The target was a YDG domain-containing protein from Brassicaceae.

Target sequence: MQQNRINKVISPREKVLEVLHRYQLVFNELDREKAERQGEQVNSQKMIGPVPGIEVGDEFEYKSVLSLIGLHFDLMGGIDYMCRGNLKLATSIVSSEDNGYNDRFESDVIIYSGEGGYMMSKDHEVVKDQQLVNGNEALANSMKEKTPVRVIRGEKGLKKSGKKMYAYDGLYWVKDYWKEIGAQGNIVFKFKLCRIPGQPHVH

Starting antibody Fv, numbered sequentially along each chain: VH: EVQLQQSGAELVRPGASVKLSCTASGFTSTDYDLHWVKQRPEQGLEWIGRIDTSDGFTRYAPKFQDKATITADTSSNTAYLQLSSLTSEDTAVYYCTRVKDDQAGILEYWGQGTTLTVSS VL: DIQMTQTTSSLSASLGDRVTISCRASQDVGNFLNWYQQKPDGTVKLLIYYLSSLLSGVPSRFSGSGSGTDYSLTISNLEQEDIATYFCQQILVFSLTFGGGTKVEIK

Predicted complex (target, then binder):
Amino acid sequence: MQQNRINKVISPREKVLEVLHRYQLVFNELDREKAERQGEQVNSQKMIGPVPGIEVGDEFEYKSVLSLIGLHFDLMGGIDYMCRGNLKLATSIVSSEDNGYNDRFESDVIIYSGEGGYMMSKDHEVVKDQQLVNGNEALANSMKEKTPVRVIRGEKGLKKSGKKMYAYDGLYWVKDYWKEIGAQGNIVFKFKLCRIPGQPHVH
Amino acid sequence: EVQLQQSGAELVRPGASVKLSCTASGFTSTDYDLHWVKQRPEQGLEWIGRIDTSDGFTRYAPKFQDKATITADTSSNTAYLQLSSLTSEDTAVYYCTRVKDDQAGILEYWGQGTTLTVSS
Amino acid sequence: DIQMTQTTSSLSASLGDRVTISCRASQDVGNFLNWYQQKPDGTVKLLIYYLSSLLSGVPSRFSGSGSGTDYSLTISNLEQEDIATYFCQQILVFSLTFGGGTKVEIK
Repeated sequence: MQQNRINKVISPREKVLEVLHRYQLVFNELDREKAERQGEQVNSQKMIGPVPGIEVGDEFEYKSVLSLIGLHFDLMGGIDYMCRGNLKLATSIVSSEDNGYNDRFESDVIIYSGEGGYMMSKDHEVVKDQQLVNGNEALANSMKEKTPVRVIRGEKGLKKSGKKMYAYDGLYWVKDYWKEIGAQGNIVFKFKLCRIPGQPHVH
Repeated sequence: EVQLQQSGAELVRPGASVKLSCTASGFTSTDYDLHWVKQRPEQGLEWIGRIDTSDGFTRYAPKFQDKATITADTSSNTAYLQLSSLTSEDTAVYYCTRVKDDQAGILEYWGQGTTLTVSS
Repeated sequence: DIQMTQTTSSLSASLGDRVTISCRASQDVGNFLNWYQQKPDGTVKLLIYYLSSLLSGVPSRFSGSGSGTDYSLTISNLEQEDIATYFCQQILVFSLTFGGGTKVEIK
């Protein structure tokens, strides 16, 4: 009754660390939904820019954890985005196309492949041209609007004990995009992302 | 030497339109992301919008979407701010400004300002 | 929209004082924060960009710092020429927004 010492203020960083500590085991879509219903999700609103409590270089075991802490919500797609009115703006990308040779994280440029080009299975692959819609549209808009995009690096350079891992690499600008002819003859989009200066290097 | 030279003071009546200009000189780059900023008397700075002079792309703050039109003439290195349906709320000093190198939003170069007075 | 708040609209200090000007953002803007100086004649200059990077030609007595939502500009040794109004600005998202300004005066 006298003073309310039970309700100490914890920082956003401490909240994220508590979630990561509790959910270091195998984590699937059902576990994510259960955690959300139990109030375990932090940073539940999509946002442009840094996510409270998450630091450059933080590592994560599963993509579904990224949604729980608010870093990247799209469990299937590599490009996540939000809408400001009718304008789609990218919030984050998950890149597995990082240079596999290069364990140098001083590289400040990523060439990221767009989404789309569906495949239909029936003795033949059906490959379509990518379109400037949804995630691709969002990255193009992020370039023109000059809004930063969070980059999460996936698995290939982060393998430990056979587990897939993700690392937050900080904020990037989309500087350019163009079309190429892909290996299967379809149109693919490429996006040049440049790391914003003044952020910690990831080791 | 980089300079942004703005047009002279304007005295206009309510309901009119005005077009302010900003001429750049001394730039060695074609990557001009040029911004306009409003400052009412005894008030702070307020971002109006920007133009990318390489392709003419514009973006405005929501409150200026129906008030302001930013254009550019690359042959004369001049950007313009047109304000329509003027009211006393539009009485202010208007600055043009250019970003540092290619770094978005870092407003390194500022014009001297143009005073607009809207009076009956 | 990200709101930038400078709750101190005016402060008085003596020459040689260490002056700290505060700015609060409605969300974490990271390093995406600039500081501007506006002289009494209306001249506006960029002082600091990306939180703490000093623009070439700006005196070293100016410094910027902050984290989370709280940011500050410090003048380590106030000089007569520093009499001005100081604005913070977030550049994380459009619409770019400025703080309301803090006027520095000599006592």

All complexes described here were modeled, and every binding outcome is a prediction drawn from them, not a measurement.

The first mutant changed heavy phenylalanine 57 to leucine and light phenylalanine 32 to methionine. Heavy Phe57, in CDR-H2, had rested against target Lys144, and light Phe32, in CDR-L1, against target Leu171 and Ile196. Predicted affinity went up, and this mutant replaced the starting design as the reference. Leu57 only grazed target Lys144 and Glu145, while Met32 lay against target Trp173 and Ile196. Heavy Asp52 gained a salt bridge to target Lys146, light Tyr50 gained a hydrogen bond to target Trp173, and light Asn31 moved its hydrogen bond from the backbone of target Gly198 to that of Pro197. Flexible methionine may have suited the hydrophobic patch better than a rigid ring, though neither mutation was tested alone.

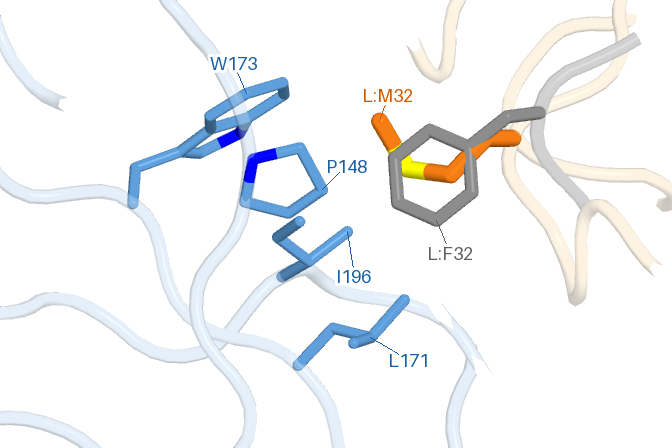
Light phenylalanine 32 to methionine, with the old side chain in gray, the new one in orange, and target Pro148, Leu171, Trp173 and Ile196 in blue. The close-ups each come from a single predicted structure, whose polar contacts are dashed; the text goes by what most predictions agree on, which may be fewer bonds.

Heavy arginine 50 and heavy glutamine 103 were both changed to tyrosine. Arg50, in CDR-H2, had hydrogen-bonded to the backbone of target Lys144 despite the nearby positive charge of Lys146, and Gln103, in CDR-H3, had brushed target Trp173. Together, the mutations appeared to strongly disfavor predicted binding. The model could not place the antibody reliably, perhaps because tyrosine could not reproduce arginine's backbone bond.

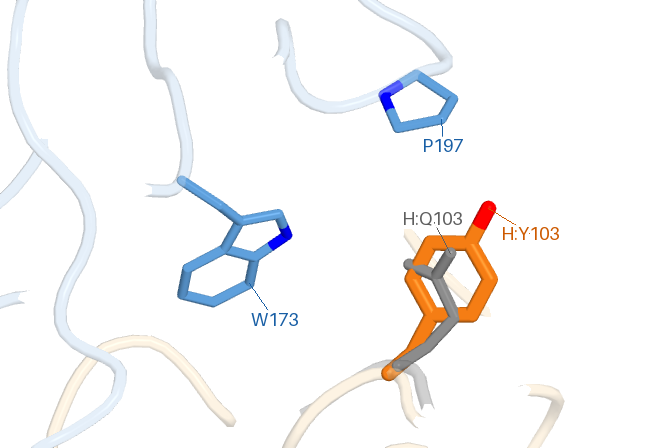
Heavy glutamine 103 to tyrosine, overlaid on the reference pose beside target Trp173 and Pro197.

Light phenylalanine 94, in CDR-L3, was changed to tyrosine. Its ring had leaned on target Glu145, and its backbone had hydrogen-bonded to target Arg84. Computed affinity showed a steep decline from the reference, and the binding mode became uncertain. Since the only addition was a hydroxyl, the site may have lacked room or a polar partner for it.

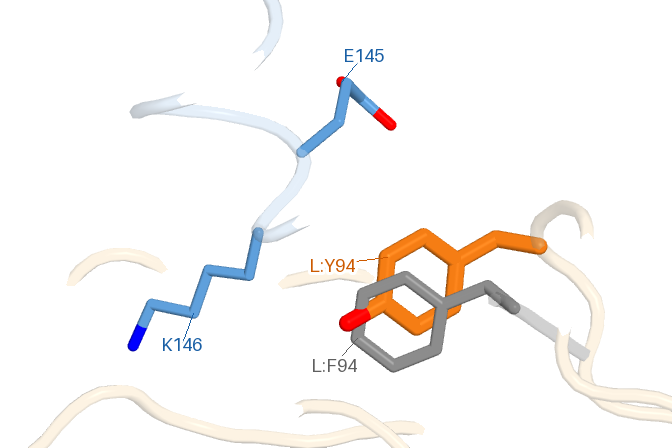
Light phenylalanine 94 to tyrosine, with target Glu145 and Lys146.

The next mutant combined light tyrosine 50 to phenylalanine with light leucine 92 to alanine. Tyr50, in CDR-L2, had covered target Ile196 and Pro197 and hydrogen-bonded to Trp173, while Leu92, in CDR-L3, had contacted target Gly49, Pro50 and Pro148. The mutant was predicted to be a far worse binder than the reference and had no dependable pose. Losing the hydroxyl, the leucine's hydrophobic bulk, or both could have been responsible.

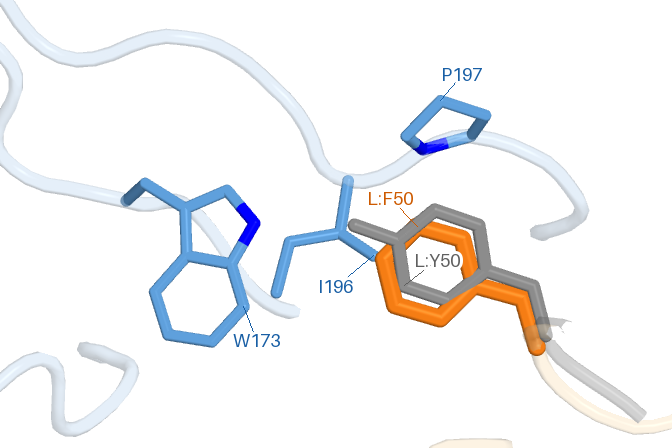
Light tyrosine 50 to phenylalanine, overlaid on the reference pose with target Trp173, Ile196 and Pro197.

Heavy arginine 50 and light tyrosine 50 were each changed to histidine. The arginine had bonded to the backbone of target Lys144, and the tyrosine had engaged target Trp173, Ile196 and Pro197. Predicted affinity dropped sharply, and no convincing complex emerged. Histidine is shorter than either residue and may have failed to reach their hydrogen-bond partners.

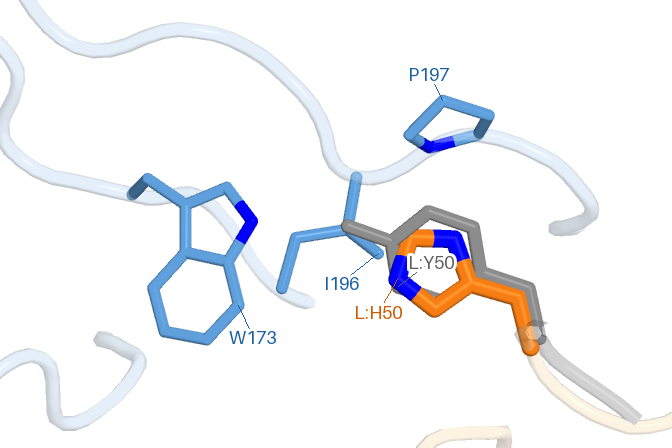
Light tyrosine 50 to histidine, superimposed on the reference pose near target Trp173, Ile196 and Pro197.

In CDR-H2, heavy aspartate 52 was changed to glutamine and heavy aspartate 55 to asparagine. Asp52 had formed a salt bridge with target Lys146, whereas Asp55 had only skimmed target Lys144. In the model, the pair appeared to weigh heavily against binding, and left the pose unresolved. Removing two negative charges beside two lysines probably cost electrostatic attraction.

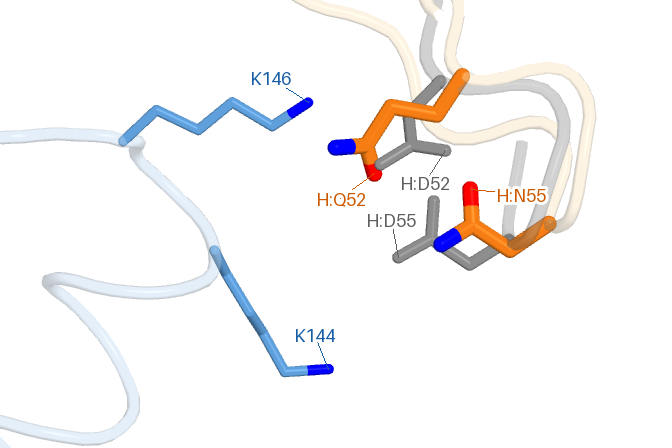
Heavy aspartate 52 to glutamine and aspartate 55 to asparagine, overlaid on the reference pose with target Lys144 and Lys146.

In the same loop, heavy leucine 57 was changed to methionine and heavy arginine 59 to tyrosine. Leu57 had lightly touched target Lys144 and Glu145, and Arg59 had lain against Glu145 in a salt bridge. Modeled affinity registered a large decline from the reference, with no trustworthy placement. Loss of the salt bridge was a plausible cause, although the methionine could not be excluded.

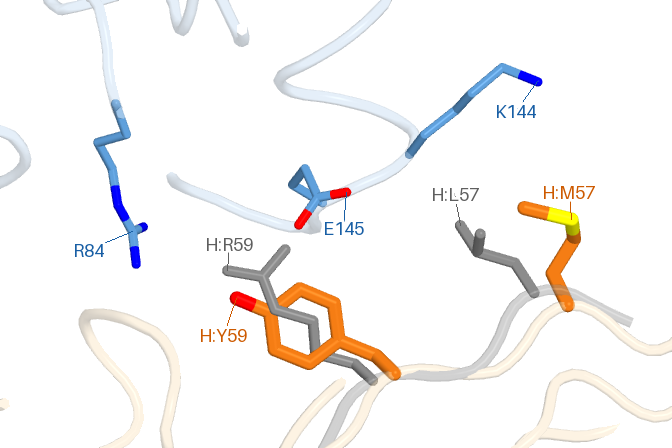
Heavy arginine 59 to tyrosine and leucine 57 to methionine, overlaid on the reference pose with target Arg84, Lys144 and Glu145.

Heavy aspartate 33 to proline was paired with light tyrosine 50 to phenylalanine. Asp33, in CDR-H1, had contacted target Lys146 and formed a salt bridge with it, and Tyr50 had hydrogen-bonded to target Trp173. This mutant was expected to bind much worse than the reference and could not be docked with confidence. Each mutation removed a polar interaction, and proline may also have distorted the loop.

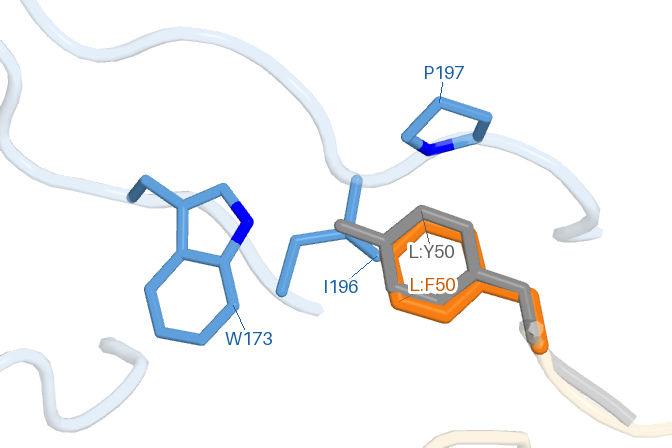
Light tyrosine 50 to phenylalanine, set on the reference pose beside target Trp173, Ile196 and Pro197.

Heavy aspartate 33 was then changed to asparagine, and light isoleucine 91 to phenylalanine. Asp33 had paired with target Lys146, while Ile91, in CDR-L3, had made marginal contact with target Trp173. Predicted affinity went down steeply, and the pose was unreliable. Asparagine kept aspartate's shape without its charge, which may have mattered, but the larger ring at light 91 could also have crowded the interface.

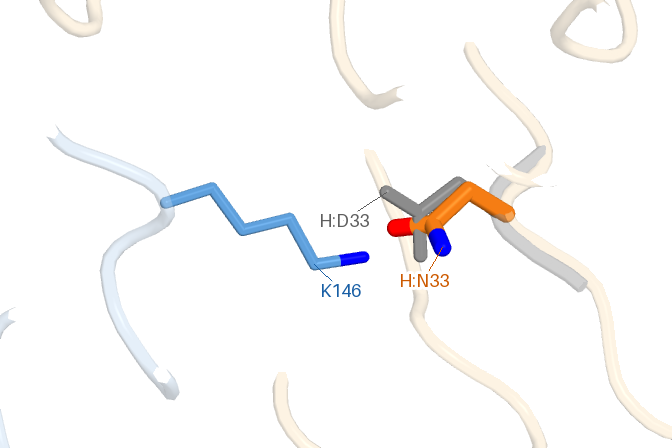
Heavy aspartate 33 to asparagine, overlaid on the reference pose next to target Lys146.

Heavy leucine 57, at the fringe of target Lys144 and Glu145, was changed to tyrosine. Taken on its own, the mutation appeared to favor predicted binding, and the mutant became the reference. Tyr57 settled against both residues and hydrogen-bonded to Glu145, although heavy Asp52 lost its salt bridge to target Lys146. The ring probably supplied a surface for the aliphatic parts of the two long side chains, and the hydroxyl added a bond that neither leucine nor the original phenylalanine could make.

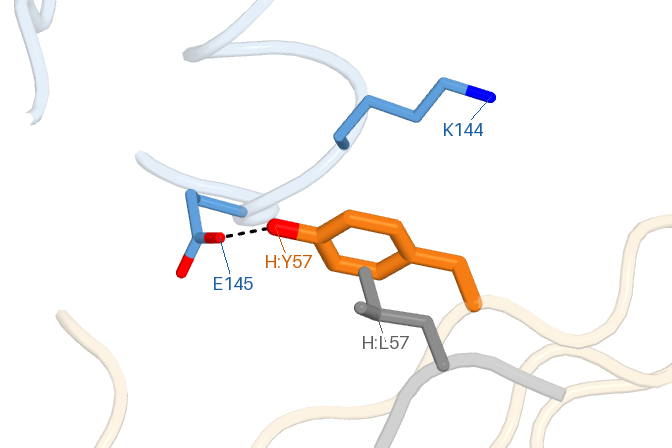
Heavy leucine 57 to tyrosine, with target Lys144 and Glu145.

Another mutant changed heavy aspartate 33 to leucine and light serine 95 to alanine. Asp33 had rested on target Lys146, and Ser95, in CDR-L3, had grazed target Arg84. The computed result was a large decline in affinity from the reference. Both new residues kept those contacts, but heavy Tyr57 no longer lay against target Glu145, and heavy Asp102 lost a salt bridge to target Lys175. Heavy Arg50 also moved away from the like charge of target Lys146. Touching that lysine without offsetting its charge may have been insufficient, though the alanine's share was unknown.

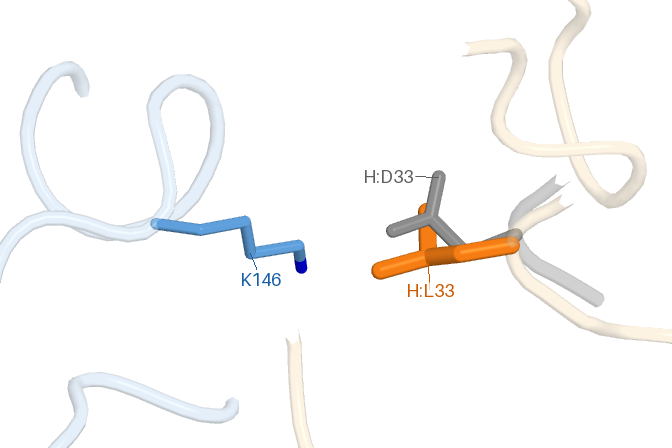
Heavy aspartate 33 to leucine, with target Lys146.

Heavy tyrosine 57 was changed to aspartate and light tyrosine 50 to glycine. The first had engaged target Lys144 and Glu145, and the second target Trp173, Ile196 and Pro197. The mutant was modeled as a much poorer binder than the reference, without a credible pose. Two rings and their hydrogen bonds were gone, and the aspartate may have repelled target Glu145.

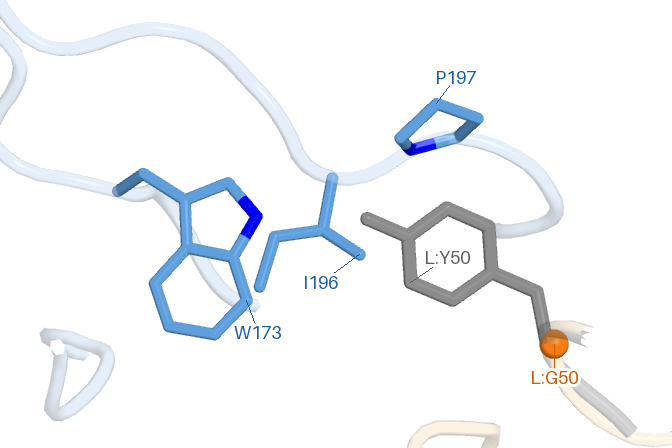
Light tyrosine 50 to glycine, overlaid on the reference pose with target Trp173, Ile196 and Pro197.

Heavy aspartate 33 and light glutamine 27 were both changed to phenylalanine. Asp33 had contacted target Lys146, and Gln27, in CDR-L1, had hydrogen-bonded to the backbone of target Ile48. Predicted affinity fell a long way, and the antibody's position was uncertain. Both sites probably suited polar groups better than bulky nonpolar rings.

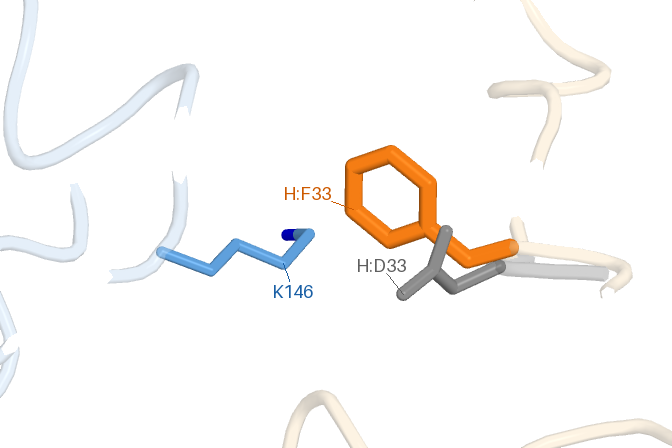
Heavy aspartate 33 to phenylalanine, superimposed on the reference pose beside target Lys146.

Heavy arginine 50 to glutamine was combined with light methionine 32 to tryptophan. Arg50 had bonded to the backbone of target Lys144 and lain along Lys146, while Met32 had sat against target Trp173 and Ile196. The combination appeared highly unfavorable for computed binding and gave no reliable complex. Glutamine may have been too short for the backbone bond, or tryptophan too large for the methionine's place.

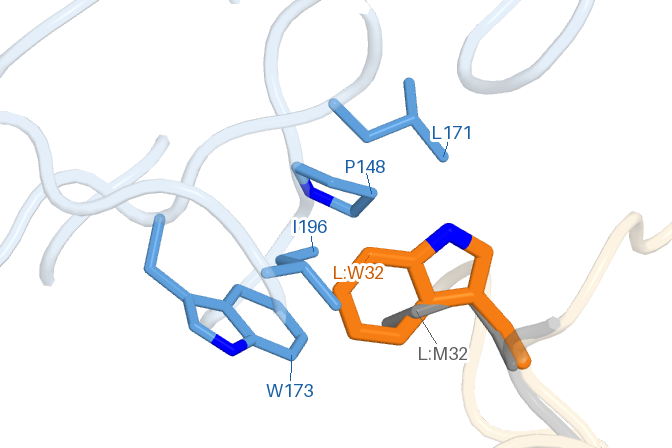
Light methionine 32 to tryptophan, overlaid on the reference pose with target Pro148, Leu171, Trp173 and Ile196.

Heavy arginine 50 was changed to aspartate, together with light phenylalanine 94 to tyrosine. Arg50 had contacted target Lys144 and Lys146, and Phe94 had lain against target Glu145 and Lys146, with a backbone hydrogen bond to Arg84. Predicted affinity showed a severe decline from the reference. Asp50 made no lasting target contact, and Tyr94 kept the ring contacts but lost the bond to Arg84. Heavy Arg59 took over the backbone bond to target Lys144, which brought its own charge near Lys146. Heavy Tyr57 lost its packing against target Glu145, and light Leu92 its packing against target Ile48. Reversing the charge at heavy 50 thus did not rescue the tyrosine, perhaps because aspartate was too short to reach the target.

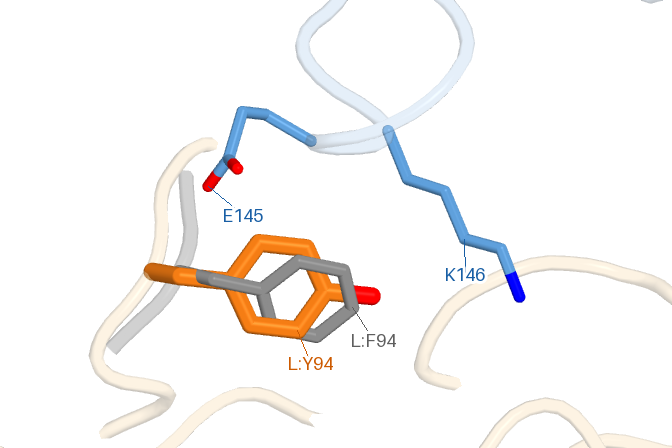
Light phenylalanine 94 to tyrosine, shown beside target Glu145 and Lys146.

In CDR-H3, heavy alanine 104 was changed to proline and heavy glycine 105 to asparagine. Ala104 had touched target Lys146 and Trp173, while Gly105 had made no consistent contact. The mutant was predicted to be a better binder than the reference and took its place. Pro104 kept both contacts, and Asn105 hydrogen-bonded to the backbone of target Lys146. Heavy Arg50 left its like-charge pairing with that lysine and gained a salt bridge and a backbone hydrogen bond with target Glu145. Heavy Asp33 no longer pressed against target Lys146, nor light Val93 against target Ile48. A stiffer loop and the added polar bonds may both have helped, but the two mutations were not separated.

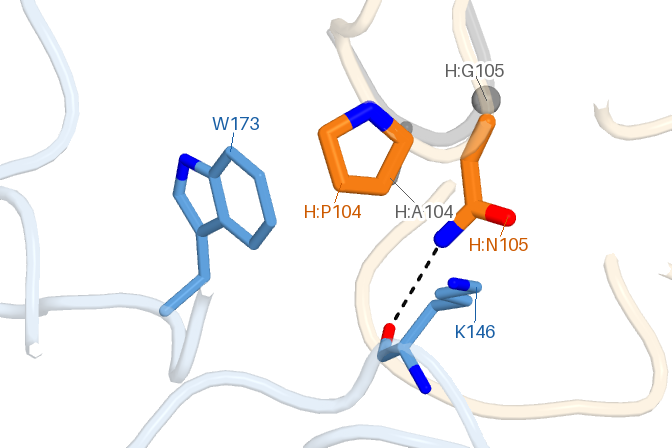
Heavy alanine 104 to proline and glycine 105 to asparagine, with target Lys146 and Trp173.

That mutant was the best overall, with a confidently modeled interface and far better predicted binding than the starting design. It carried heavy Tyr57, Pro104 and Asn105 and light Met32.

Final sequence: VH: EVQLQQSGAELVRPGASVKLSCTASGFTSTDYDLHWVKQRPEQGLEWIGRIDTSDGYTRYAPKFQDKATITADTSSNTAYLQLSSLTSEDTAVYYCTRVKDDQPNILEYWGQGTTLTVSS VL: DIQMTQTTSSLSASLGDRVTISCRASQDVGNMLNWYQQKPDGTVKLLIYYLSSLLSGVPSRFSGSGSGTDYSLTISNLEQEDIATYFCQQILVFSLTFGGGTKVEIK

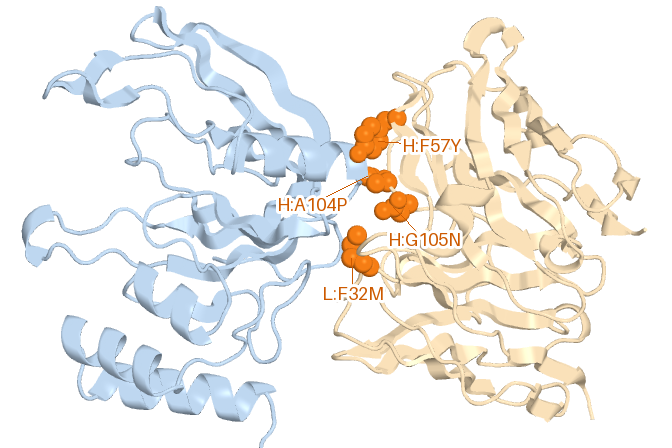
The final complex, with the target in pale blue, the antibody in pale orange, and side chains that differ from the start as orange spheres.

The predictions favored a heavy chain that complemented target Lys144, Glu145 and Lys146. In the final model, heavy Asp33 and Asp52 paired with Lys146, heavy Asp55 with Lys144, and heavy Arg50 and Arg59 with Glu145. Heavy 57 did best with tyrosine, which offered both a ring and a hydrogen-bond donor. In CDR-H3, the favored pair was a compact proline at 104, against target Lys146 and Trp173, and an asparagine at 105 that reached the target backbone.

On the light chain, the predictions favored mostly hydrophobic contacts: Met32 and Tyr50 at target Ile196 and Pro197, Leu92 at target Ile48, Gly49 and Pro148, and Phe94 at target Arg84, Leu87 and Glu145. Light Gln27 and Asn31 added hydrogen bonds to the target backbone, and light Asp1 a salt bridge to target Arg84.

The clearest change to avoid was tyrosine at light 94, which was predicted to be damaging even alone. Every mutant that replaced heavy Asp33, heavy Arg50 or light Tyr50 also fared far worse, as did those that removed the charges at heavy 52 and 55 or at heavy 59. All of those carried two mutations, so the predictions supported keeping these residues without showing that each was indispensable.